The target is an SCP2 domain-containing protein from Actinoplanes.

Target sequence: MVIKVSTARSFEPEVTRAFRFLVAEHALTGPSSTGPTQVFYTGPEVAYTITFDPAGHTVTTSVARDVGAVRLTADLPALVVSAALGHPAMVPCTARTLLEMRAAILTQAHYVRRLQPYLTPLNVVPLMRAAHAQELRSA

Starting binder sequence: MSLEELREVIKKVLATIANLIMDMDPNDEMLEELQERHRRIKRAYEDNKGNERILERAEEQLEELVDAVMDSL

Predicted complex (target, then binder):
């Protein structure tokens, strides 16, 4: 009983643990959250949102960059492909159990770490556009 | 959780962990131990697909292995 209910309660601590390198090694600001299912990190080039969907049983990482009045948002698996780091199937998102959630978080954090060299000022927007980033008006 | 669902979770996490271990520093002192732990859990899974109690233990061992891999990456 406790194990199944604890998946949502475990999400934020597990993300904080796996993504601590962003703050410790790359000077990002975070973690921050507005609720138990989203964690945010903000950096000089991009912002990360890690989301747990309890109804869909998934964990996802999205990457955003503001360009003028537009916010580009790309999914981590698409960025892994555009950076030639692997196949999108290598970025699991299923989180039906605590074990699956922790494995997904760990793997997504690992690929975010591998993306860091590609997220330079000159490369980040081309990389995100090659990953088919969505555009949303900021204001 | 059904036995089929438990098998699927273990299979997926075993594959995920194998991929992460492949990305470890080849000189990491823990690499050989983590590979051996992975092999033991994988063998237990492969040999005992119908045994719920052994698979539940394998799931617990995988949770410990996830922690150990996270500390090494």
């Amino acid at each position: 009983m406790v194990i199944k209910v604890s998946t949502a309660r475990s999400f934020e601590p597990e993300v904080t643990r796996a993504f601590r390198f962003l703050v410790a090694e790359h000077a990002l600001t975070g973690p921050s959250s507005t609720g138990p299912t989203q964690v945010f990190y903000t950096g000089p080039e991009v912002a990360y949102t890690i989301t747990f969907d309890p109804a869909g049983h998934t964990v996802t990482t999205s990457v955003a960059r503001d360009v003028g009045a537009v916010r580009l948002t790309a999914d981590l698996p698409a960025l892994v492909v555009s950076a030639a780091l692997g196949h999108p199937a290598m970025v699991p998102c299923t989180a039906r159990t605590l074990l699956e959630m922790r494995a997904a978080i760990l793997t997504q954090a690992h690929y975010v770490r591998r993306l860091q060299p590609y997220l330079t000022p000159l490369n980040v927007v081309p990389l995100m556009r090659a990953a088919h980033a969505q555009e949303l008006r900021s204001a | 959780m059904s036995l089929e669902e438990l098998r699927e979770v273990i299979k997926k996490v075993l594959a995920t962990i194998a991929n992460l271990i492949m990305d470890m520093d080849p000189n990491d002192e823990m690499l050989e131990e983590l590979q051996e732990r992975h092999r033991r859990i994988k063998r237990a899974y492969e040999d005992n697909k119908g045994n719920e109690r052994i698979l539940e233990r394998a799931e617990e061992q995988l949770e410990e292995l996830v922690d150990a891999v996270m500390d090494s990456l």

All structures and binding effects here are model predictions, not experimental findings.

With threonine in place of the binder's Val9, does predicted binding go down?

Result: No, it goes up. Valine, in helix 1, rests against the target's Glu100. Threonine keeps that contact, adds a hydrogen bond to it, and also reaches Thr97 and Leu99. A similarly shaped side chain with a hydroxyl seems to suit this partly polar patch. This design becomes the parent.

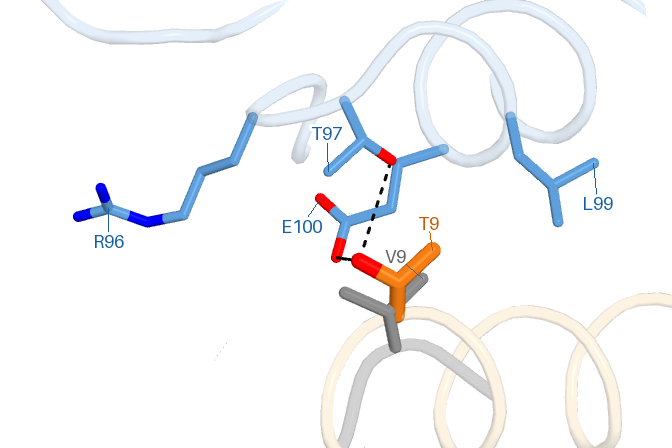
Threonine (orange) in place of Val9 (gray), with the target's Arg96, Thr97, Leu99 and Glu100 in blue. Each close-up shows one of several predicted models, with close polar atoms joined by dashes; the text counts only contacts that most of the models share.

Would you expect alanine in place of the binder's Glu8 to loosen its hold?

Result: No, the predicted hold is about the same. Either side chain in this helix 1 position only grazes the target's Glu100. The parent stays.

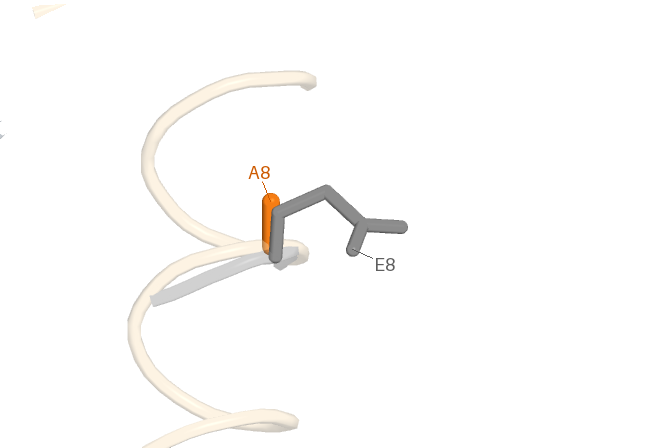
Alanine in place of Glu8, with no target residue close enough to draw.

Does asparagine in place of the binder's Asp23 compromise binding relative to the parent?

Result: Yes, it compromises predicted binding. Aspartate, in helix 1, lies against the target's His110, hydrogen-bonds to it and forms a salt bridge with Arg114. Asparagine only brushes both, which suggests that the negative charge matters. The mutation is dropped.

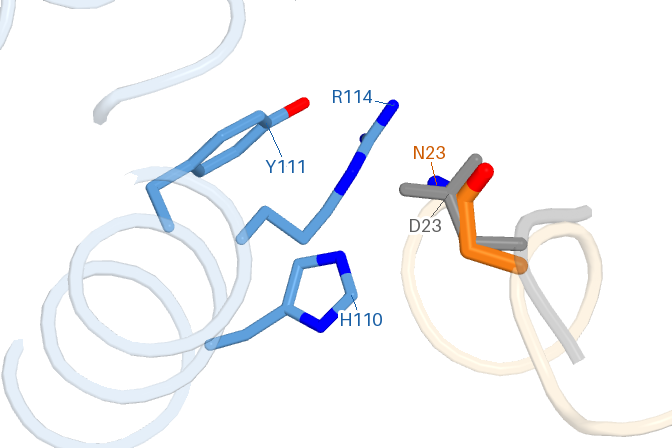
Asparagine in place of Asp23, with the target's His110, Tyr111 and Arg114.

Is tyrosine in place of the binder's Lys12 deleterious to binding?

Result: No, it is predicted to be neutral. Lysine, in helix 1, hardly reaches the target's Thr94 and Glu100. Tyrosine settles against both and Pro92, and hydrogen-bonds to Thr94. Elsewhere, the binder's Asn19 meets the target's Met90, while the binder's Asp23 loses its snug fit against the target's His110. Gains and losses may cancel, and the parent stays.

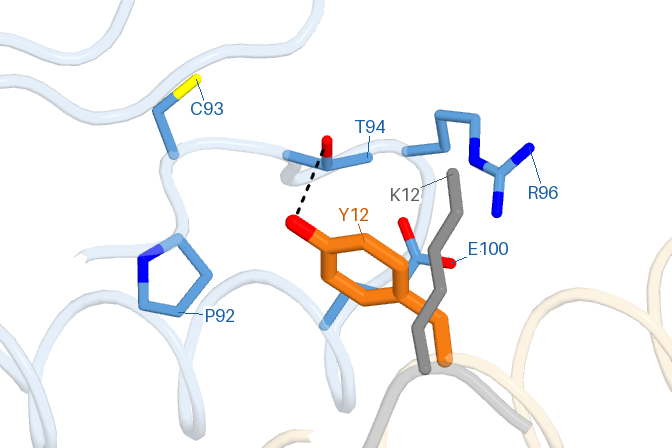
Tyrosine in place of Lys12, with the target's Pro92, Cys93, Thr94, Arg96 and Glu100.

Evaluate histidine in place of the binder's Asp23: better binder, worse binder, or equivalent?

Result: A worse binder, by prediction. Histidine still lies against the target's His110 but no longer hydrogen-bonds to it, and the salt bridge with Arg114 becomes a hydrogen bond. As with asparagine, polarity seems a poor substitute for negative charge. Asp23 stays.

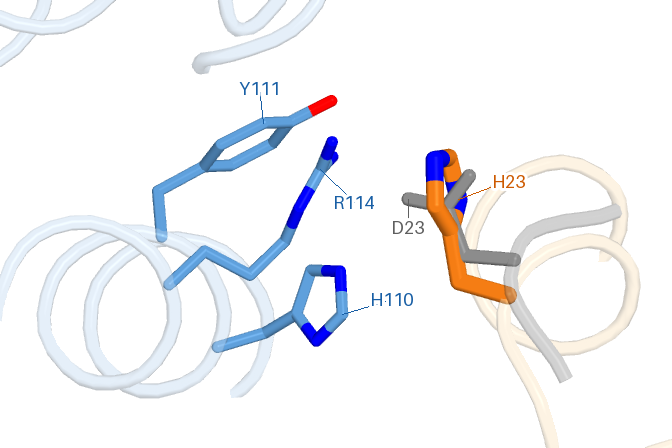
Histidine in place of Asp23, with the target's His110, Tyr111 and Arg114.

With asparagine in place of the binder's Thr9, does predicted binding go down?

Result: Yes, it goes down. Asparagine touches and hydrogen-bonds to the target's Thr97 but gives up Leu99 and Glu100. Threonine's advantage probably lies in combining a hydroxyl with a compact, branched shape, so a polar group alone is not enough. Thr9 stays.

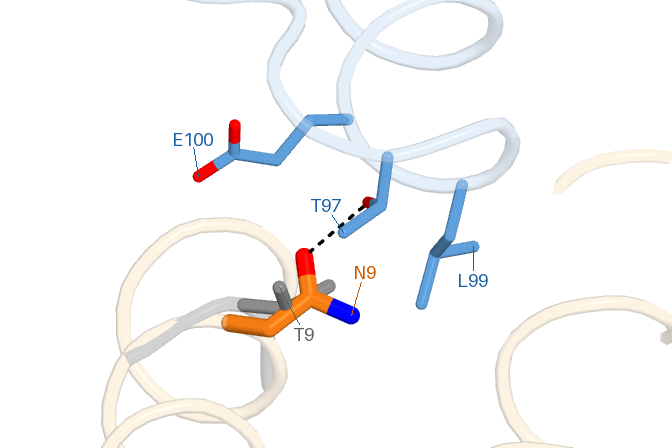
Asparagine in place of Thr9, with the target's Thr97, Leu99 and Glu100.

Would you expect asparagine in place of the binder's Glu5 to loosen its hold?

Result: No, the modelled hold is essentially unchanged. Neither residue, early in helix 1, makes lasting contact with the target. The parent stays.

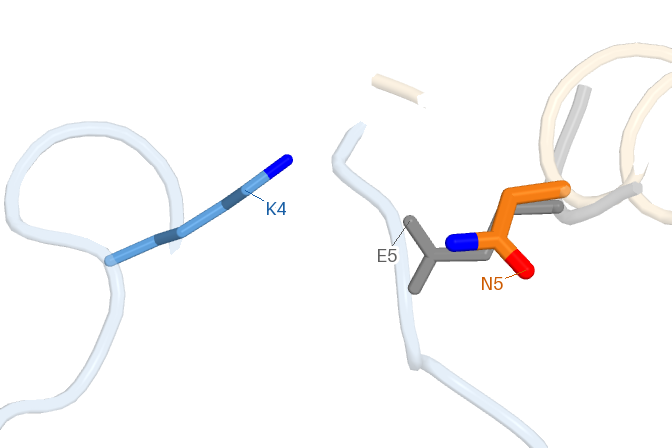
Asparagine in place of Glu5, with the target's Lys4.

Does serine in place of the binder's Asp71 compromise binding relative to the parent?

Result: No, it roughly matches the parent in predicted binding. Asp71, in helix 3, forms a salt bridge with the target's Arg17 in the starting design but only skims it in the parent. Serine loses that faint contact at no evident cost and is not kept.

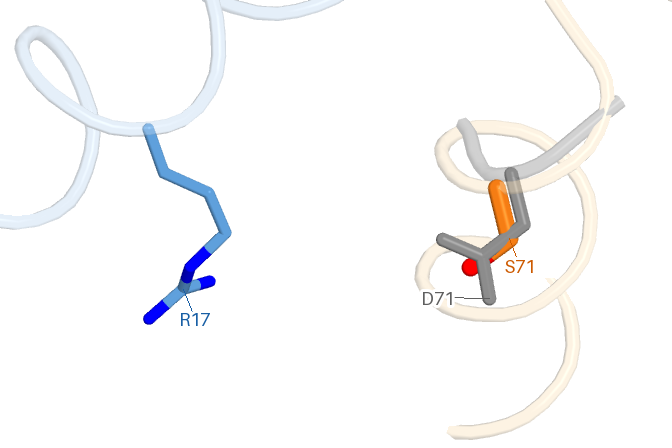
Serine in place of Asp71, with the target's Arg17.

Is glutamate in place of the binder's Val13 deleterious to binding?

Result: Yes, it is predicted to be severely deleterious. Valine, in helix 1, nestles against the target's Leu99, Glu100 and Ala103. The glutamate design yields no trustworthy bound arrangement, so its contacts are unknown. A longer, charged side chain probably fits badly in this largely nonpolar spot and may be repelled by Glu100. Val13 stays.

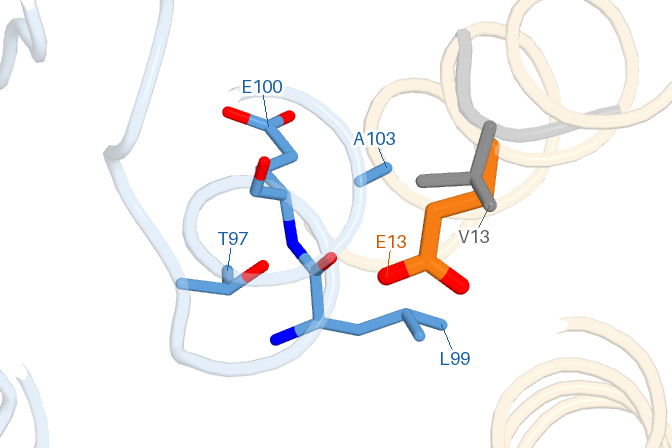
Glutamate in place of Val13, laid onto the parent's pose, with the target's Thr97, Leu99, Glu100 and Ala103.

Evaluate isoleucine in place of the binder's Ala15: better binder, worse binder, or equivalent?

Result: About equivalent, by prediction. Neither side chain at this helix 1 position engages the target consistently, so the added bulk apparently has nothing to rest against. The parent stays.

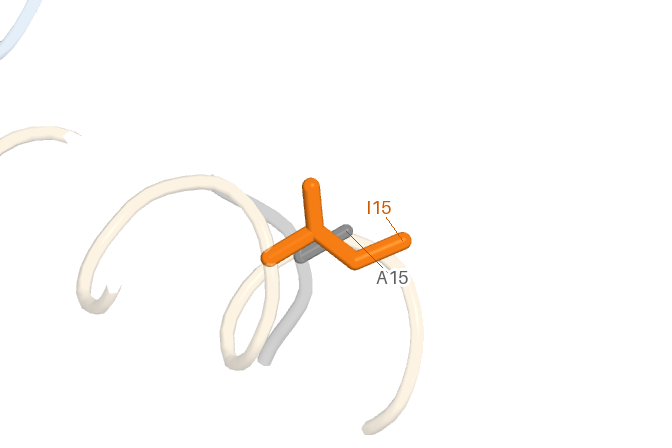
Isoleucine in place of Ala15, with no target residue close enough to draw.

With leucine in place of the binder's Asp67, does predicted binding go down?

Result: Yes, it falls. Aspartate, in helix 3, forms salt bridges with the target's Arg17 and Arg102. Leucine can form neither and only brushes Arg17. The binder's Glu63 picks up a salt bridge with Arg102, but that apparently does not make up the loss. Asp67 stays.

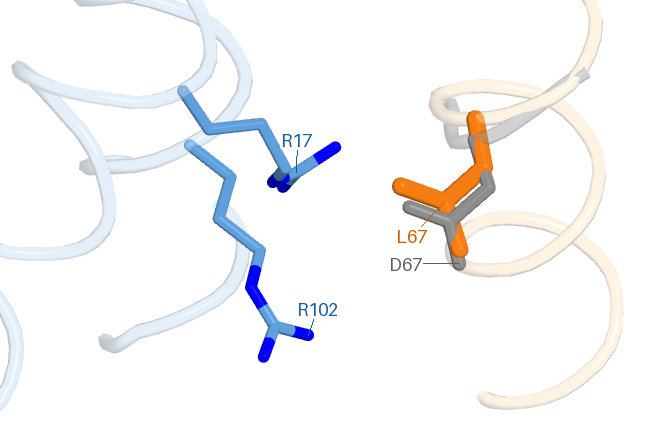
Leucine in place of Asp67, with the target's Arg17 and Arg102.

Would you expect methionine in place of the binder's Leu20 to loosen its hold?

Result: Yes, the predicted hold loosens. Both residues reach from helix 1 to the target's Leu106, Thr107 and His110, so the contacts do not explain the difference. The more flexible methionine may fit less snugly. Leu20 stays.

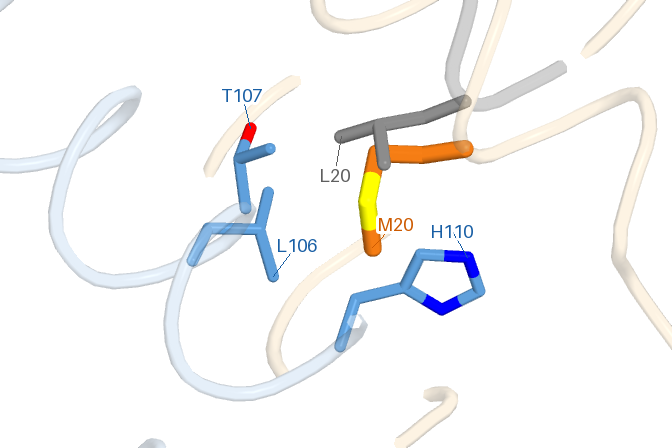
Methionine in place of Leu20, with the target's Leu106, Thr107 and His110.

Does isoleucine in place of the binder's Glu8 compromise binding relative to the parent?

Result: No, predicted binding is comparable. The slight contact with the target's Glu100 disappears and nothing replaces it, suggesting that it contributes little. The parent stays.

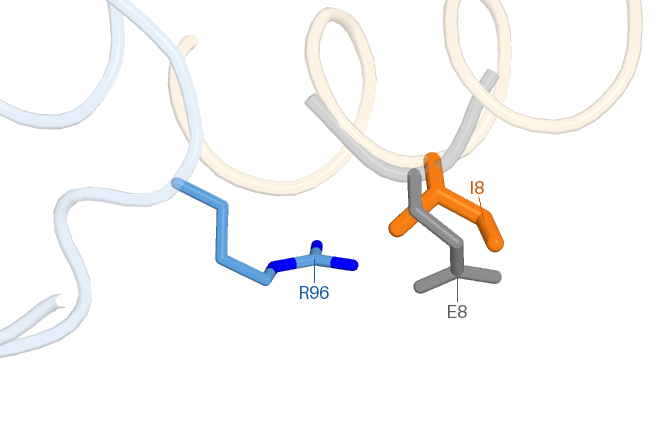
Isoleucine in place of Glu8, with the target's Arg96.

Is glutamine in place of the binder's Leu62 deleterious to binding?

Result: Yes, it is predicted to be deleterious. Both side chains reach from helix 3 to the target's Leu99, so no lost contact explains this. A polar amide is probably a poorer partner for that hydrophobic residue than another leucine. Leu62 stays.

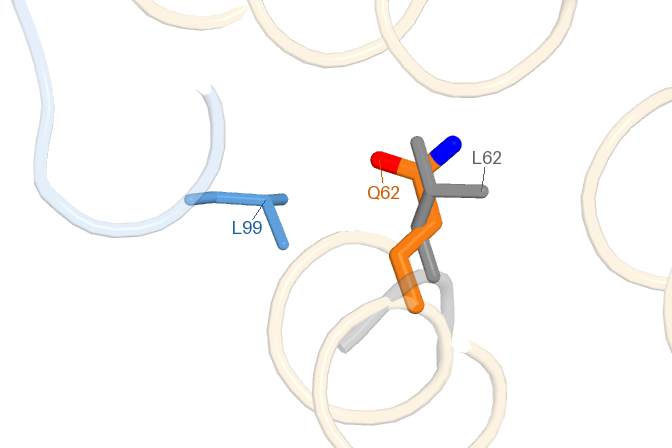
Glutamine in place of Leu62, with the target's Leu99.

Evaluate isoleucine in place of the binder's Leu20: better binder, worse binder, or equivalent?

Result: A worse binder, as modelled. Isoleucine keeps the target's Leu106 and His110 but loses Thr107, which the binder's Thr16 now meets. The binder's Thr9 and Leu62 both lose contact with the target's Leu99. Together with methionine, this suggests that leucine's shape matters as well as its hydrophobicity. Leu20 stays.

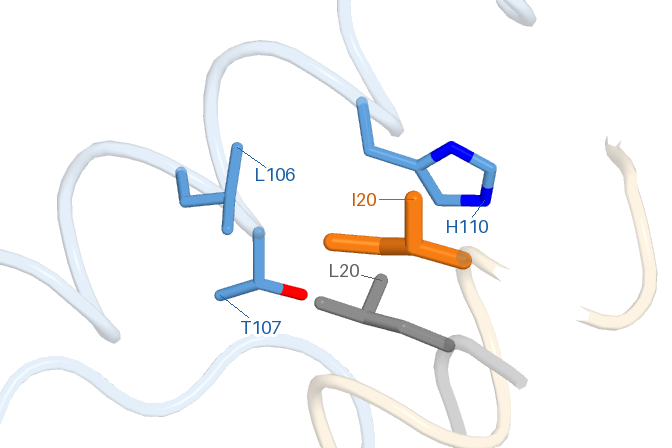
Isoleucine in place of Leu20, with the target's Leu106, Thr107 and His110.

With phenylalanine in place of the binder's Ser2, does predicted binding go down?

Result: No, it stays about level. In the binder's opening loop, neither serine nor the aromatic ring finds a stable partner on the target. The parent stays.

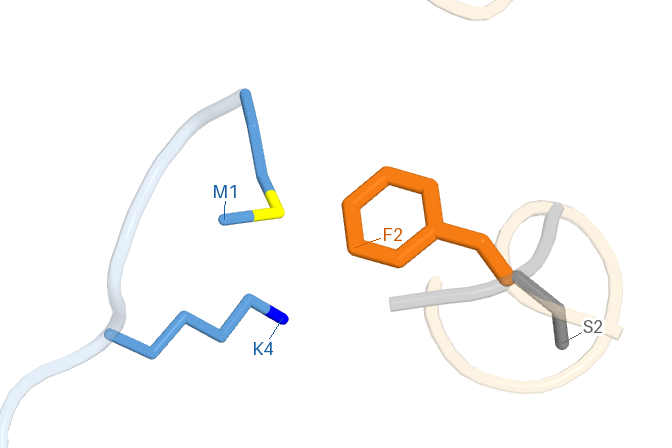
Phenylalanine in place of Ser2, with the target's Met1 and Lys4.

Would you expect threonine in place of the binder's Val13 to loosen its hold?

Result: No, the predicted hold is much the same. Threonine keeps the target's Leu99, though close contact with Glu100 and Ala103 lapses. Unlike glutamate, it is uncharged and valine-sized, which may be why it is tolerated. The parent keeps Val13.

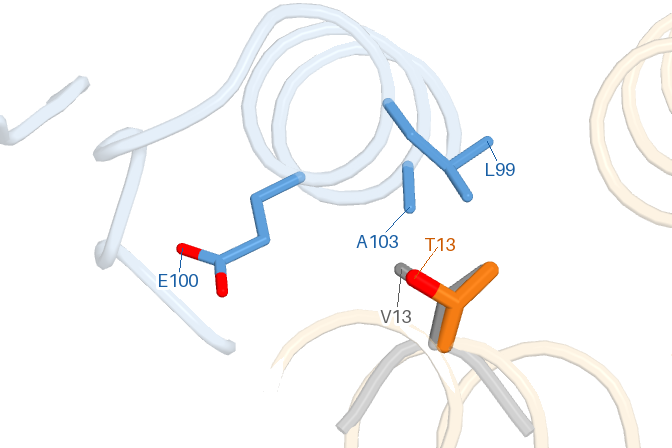
Threonine in place of Val13, with the target's Leu99, Glu100 and Ala103.

Does aspartate in place of the binder's Glu63 compromise binding relative to the parent?

Result: No, it is a predicted improvement. In the parent, Glu63 of helix 3 rests against the target's Leu99 but lacks the salt bridge with Arg102 seen in the starting design. Aspartate keeps Leu99, forms that salt bridge and adds a backbone hydrogen bond with Arg102. The shorter side chain probably positions the same charge better. This design becomes the parent.

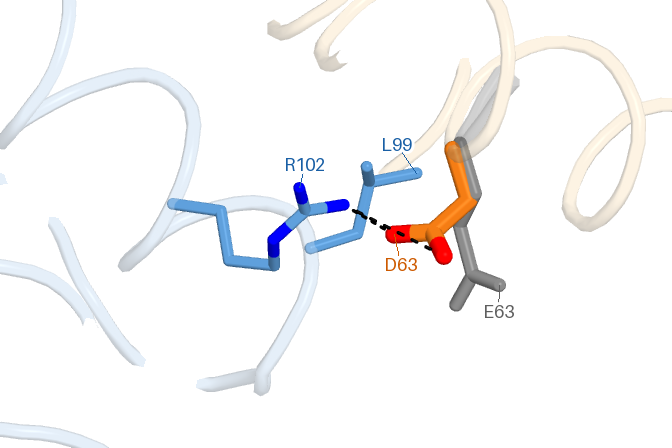
Aspartate in place of Glu63, with the target's Leu99 and Arg102.

Is lysine in place of the binder's Glu8 deleterious to binding?

Result: No, it is predicted to be neutral. Lysine loses the glancing contact with the target's Glu100 and forms no lasting one of its own. Even charge reversal seems to matter little here, and the parent stays.

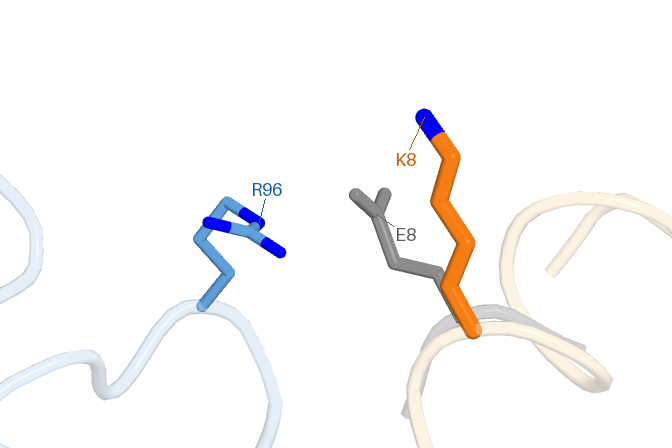
Lysine in place of Glu8, with the target's Arg96.

The best design overall carries threonine in place of Val9 and aspartate in place of Glu63. It is predicted to bind far better than the starting design, with a confidently modelled interface.

Final binder sequence: MSLEELRETIKKVLATIANLIMDMDPNDEMLEELQERHRRIKRAYEDNKGNERILERAEEQLDELVDAVMDSL

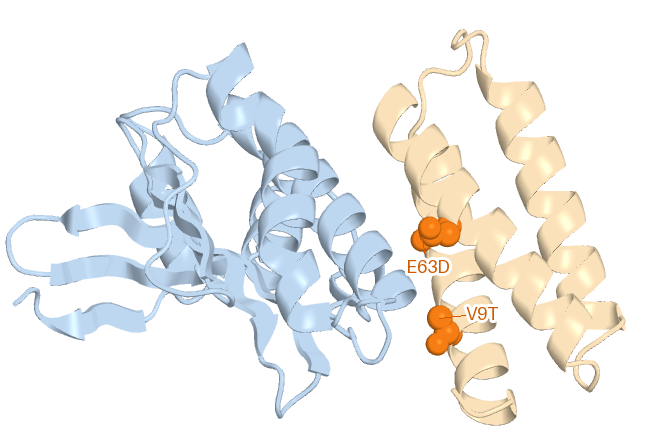
The final complex, with the target pale blue, the binder pale orange and the mutated side chains, Thr9 and Asp63, as orange spheres.

Against this target, the predictions favor a binder whose helices 1 and 3 combine well-fitted nonpolar side chains with acidic ones. Around the target's Leu99, they favor threonine at binder position 9, which hydrogen-bonds to the target's Thr97 in the final model, a small uncharged residue at 13, and leucine at 62. Against the target's Leu106, Thr107 and His110, they favor leucine at binder position 20. Aspartate is preferred at binder positions 23, 63 and 67: the first pairs with the target's His110 and Arg114, the second with Arg102, and the third with Arg17 and Arg102. The binder's Met1, Thr16, Val66, Val69, Met70 and Leu73 also touch the target, but their preferences are untested.

Binder positions 2, 5, 8, 12, 15 and 71 tolerate the mutations tried without predicted gain, even where tyrosine at 12 adds contacts. The predictions argue against removing the charge at 23 or 67, and against asparagine at 9, methionine or isoleucine at 20, glutamine at 62 and, above all, glutamate at 13.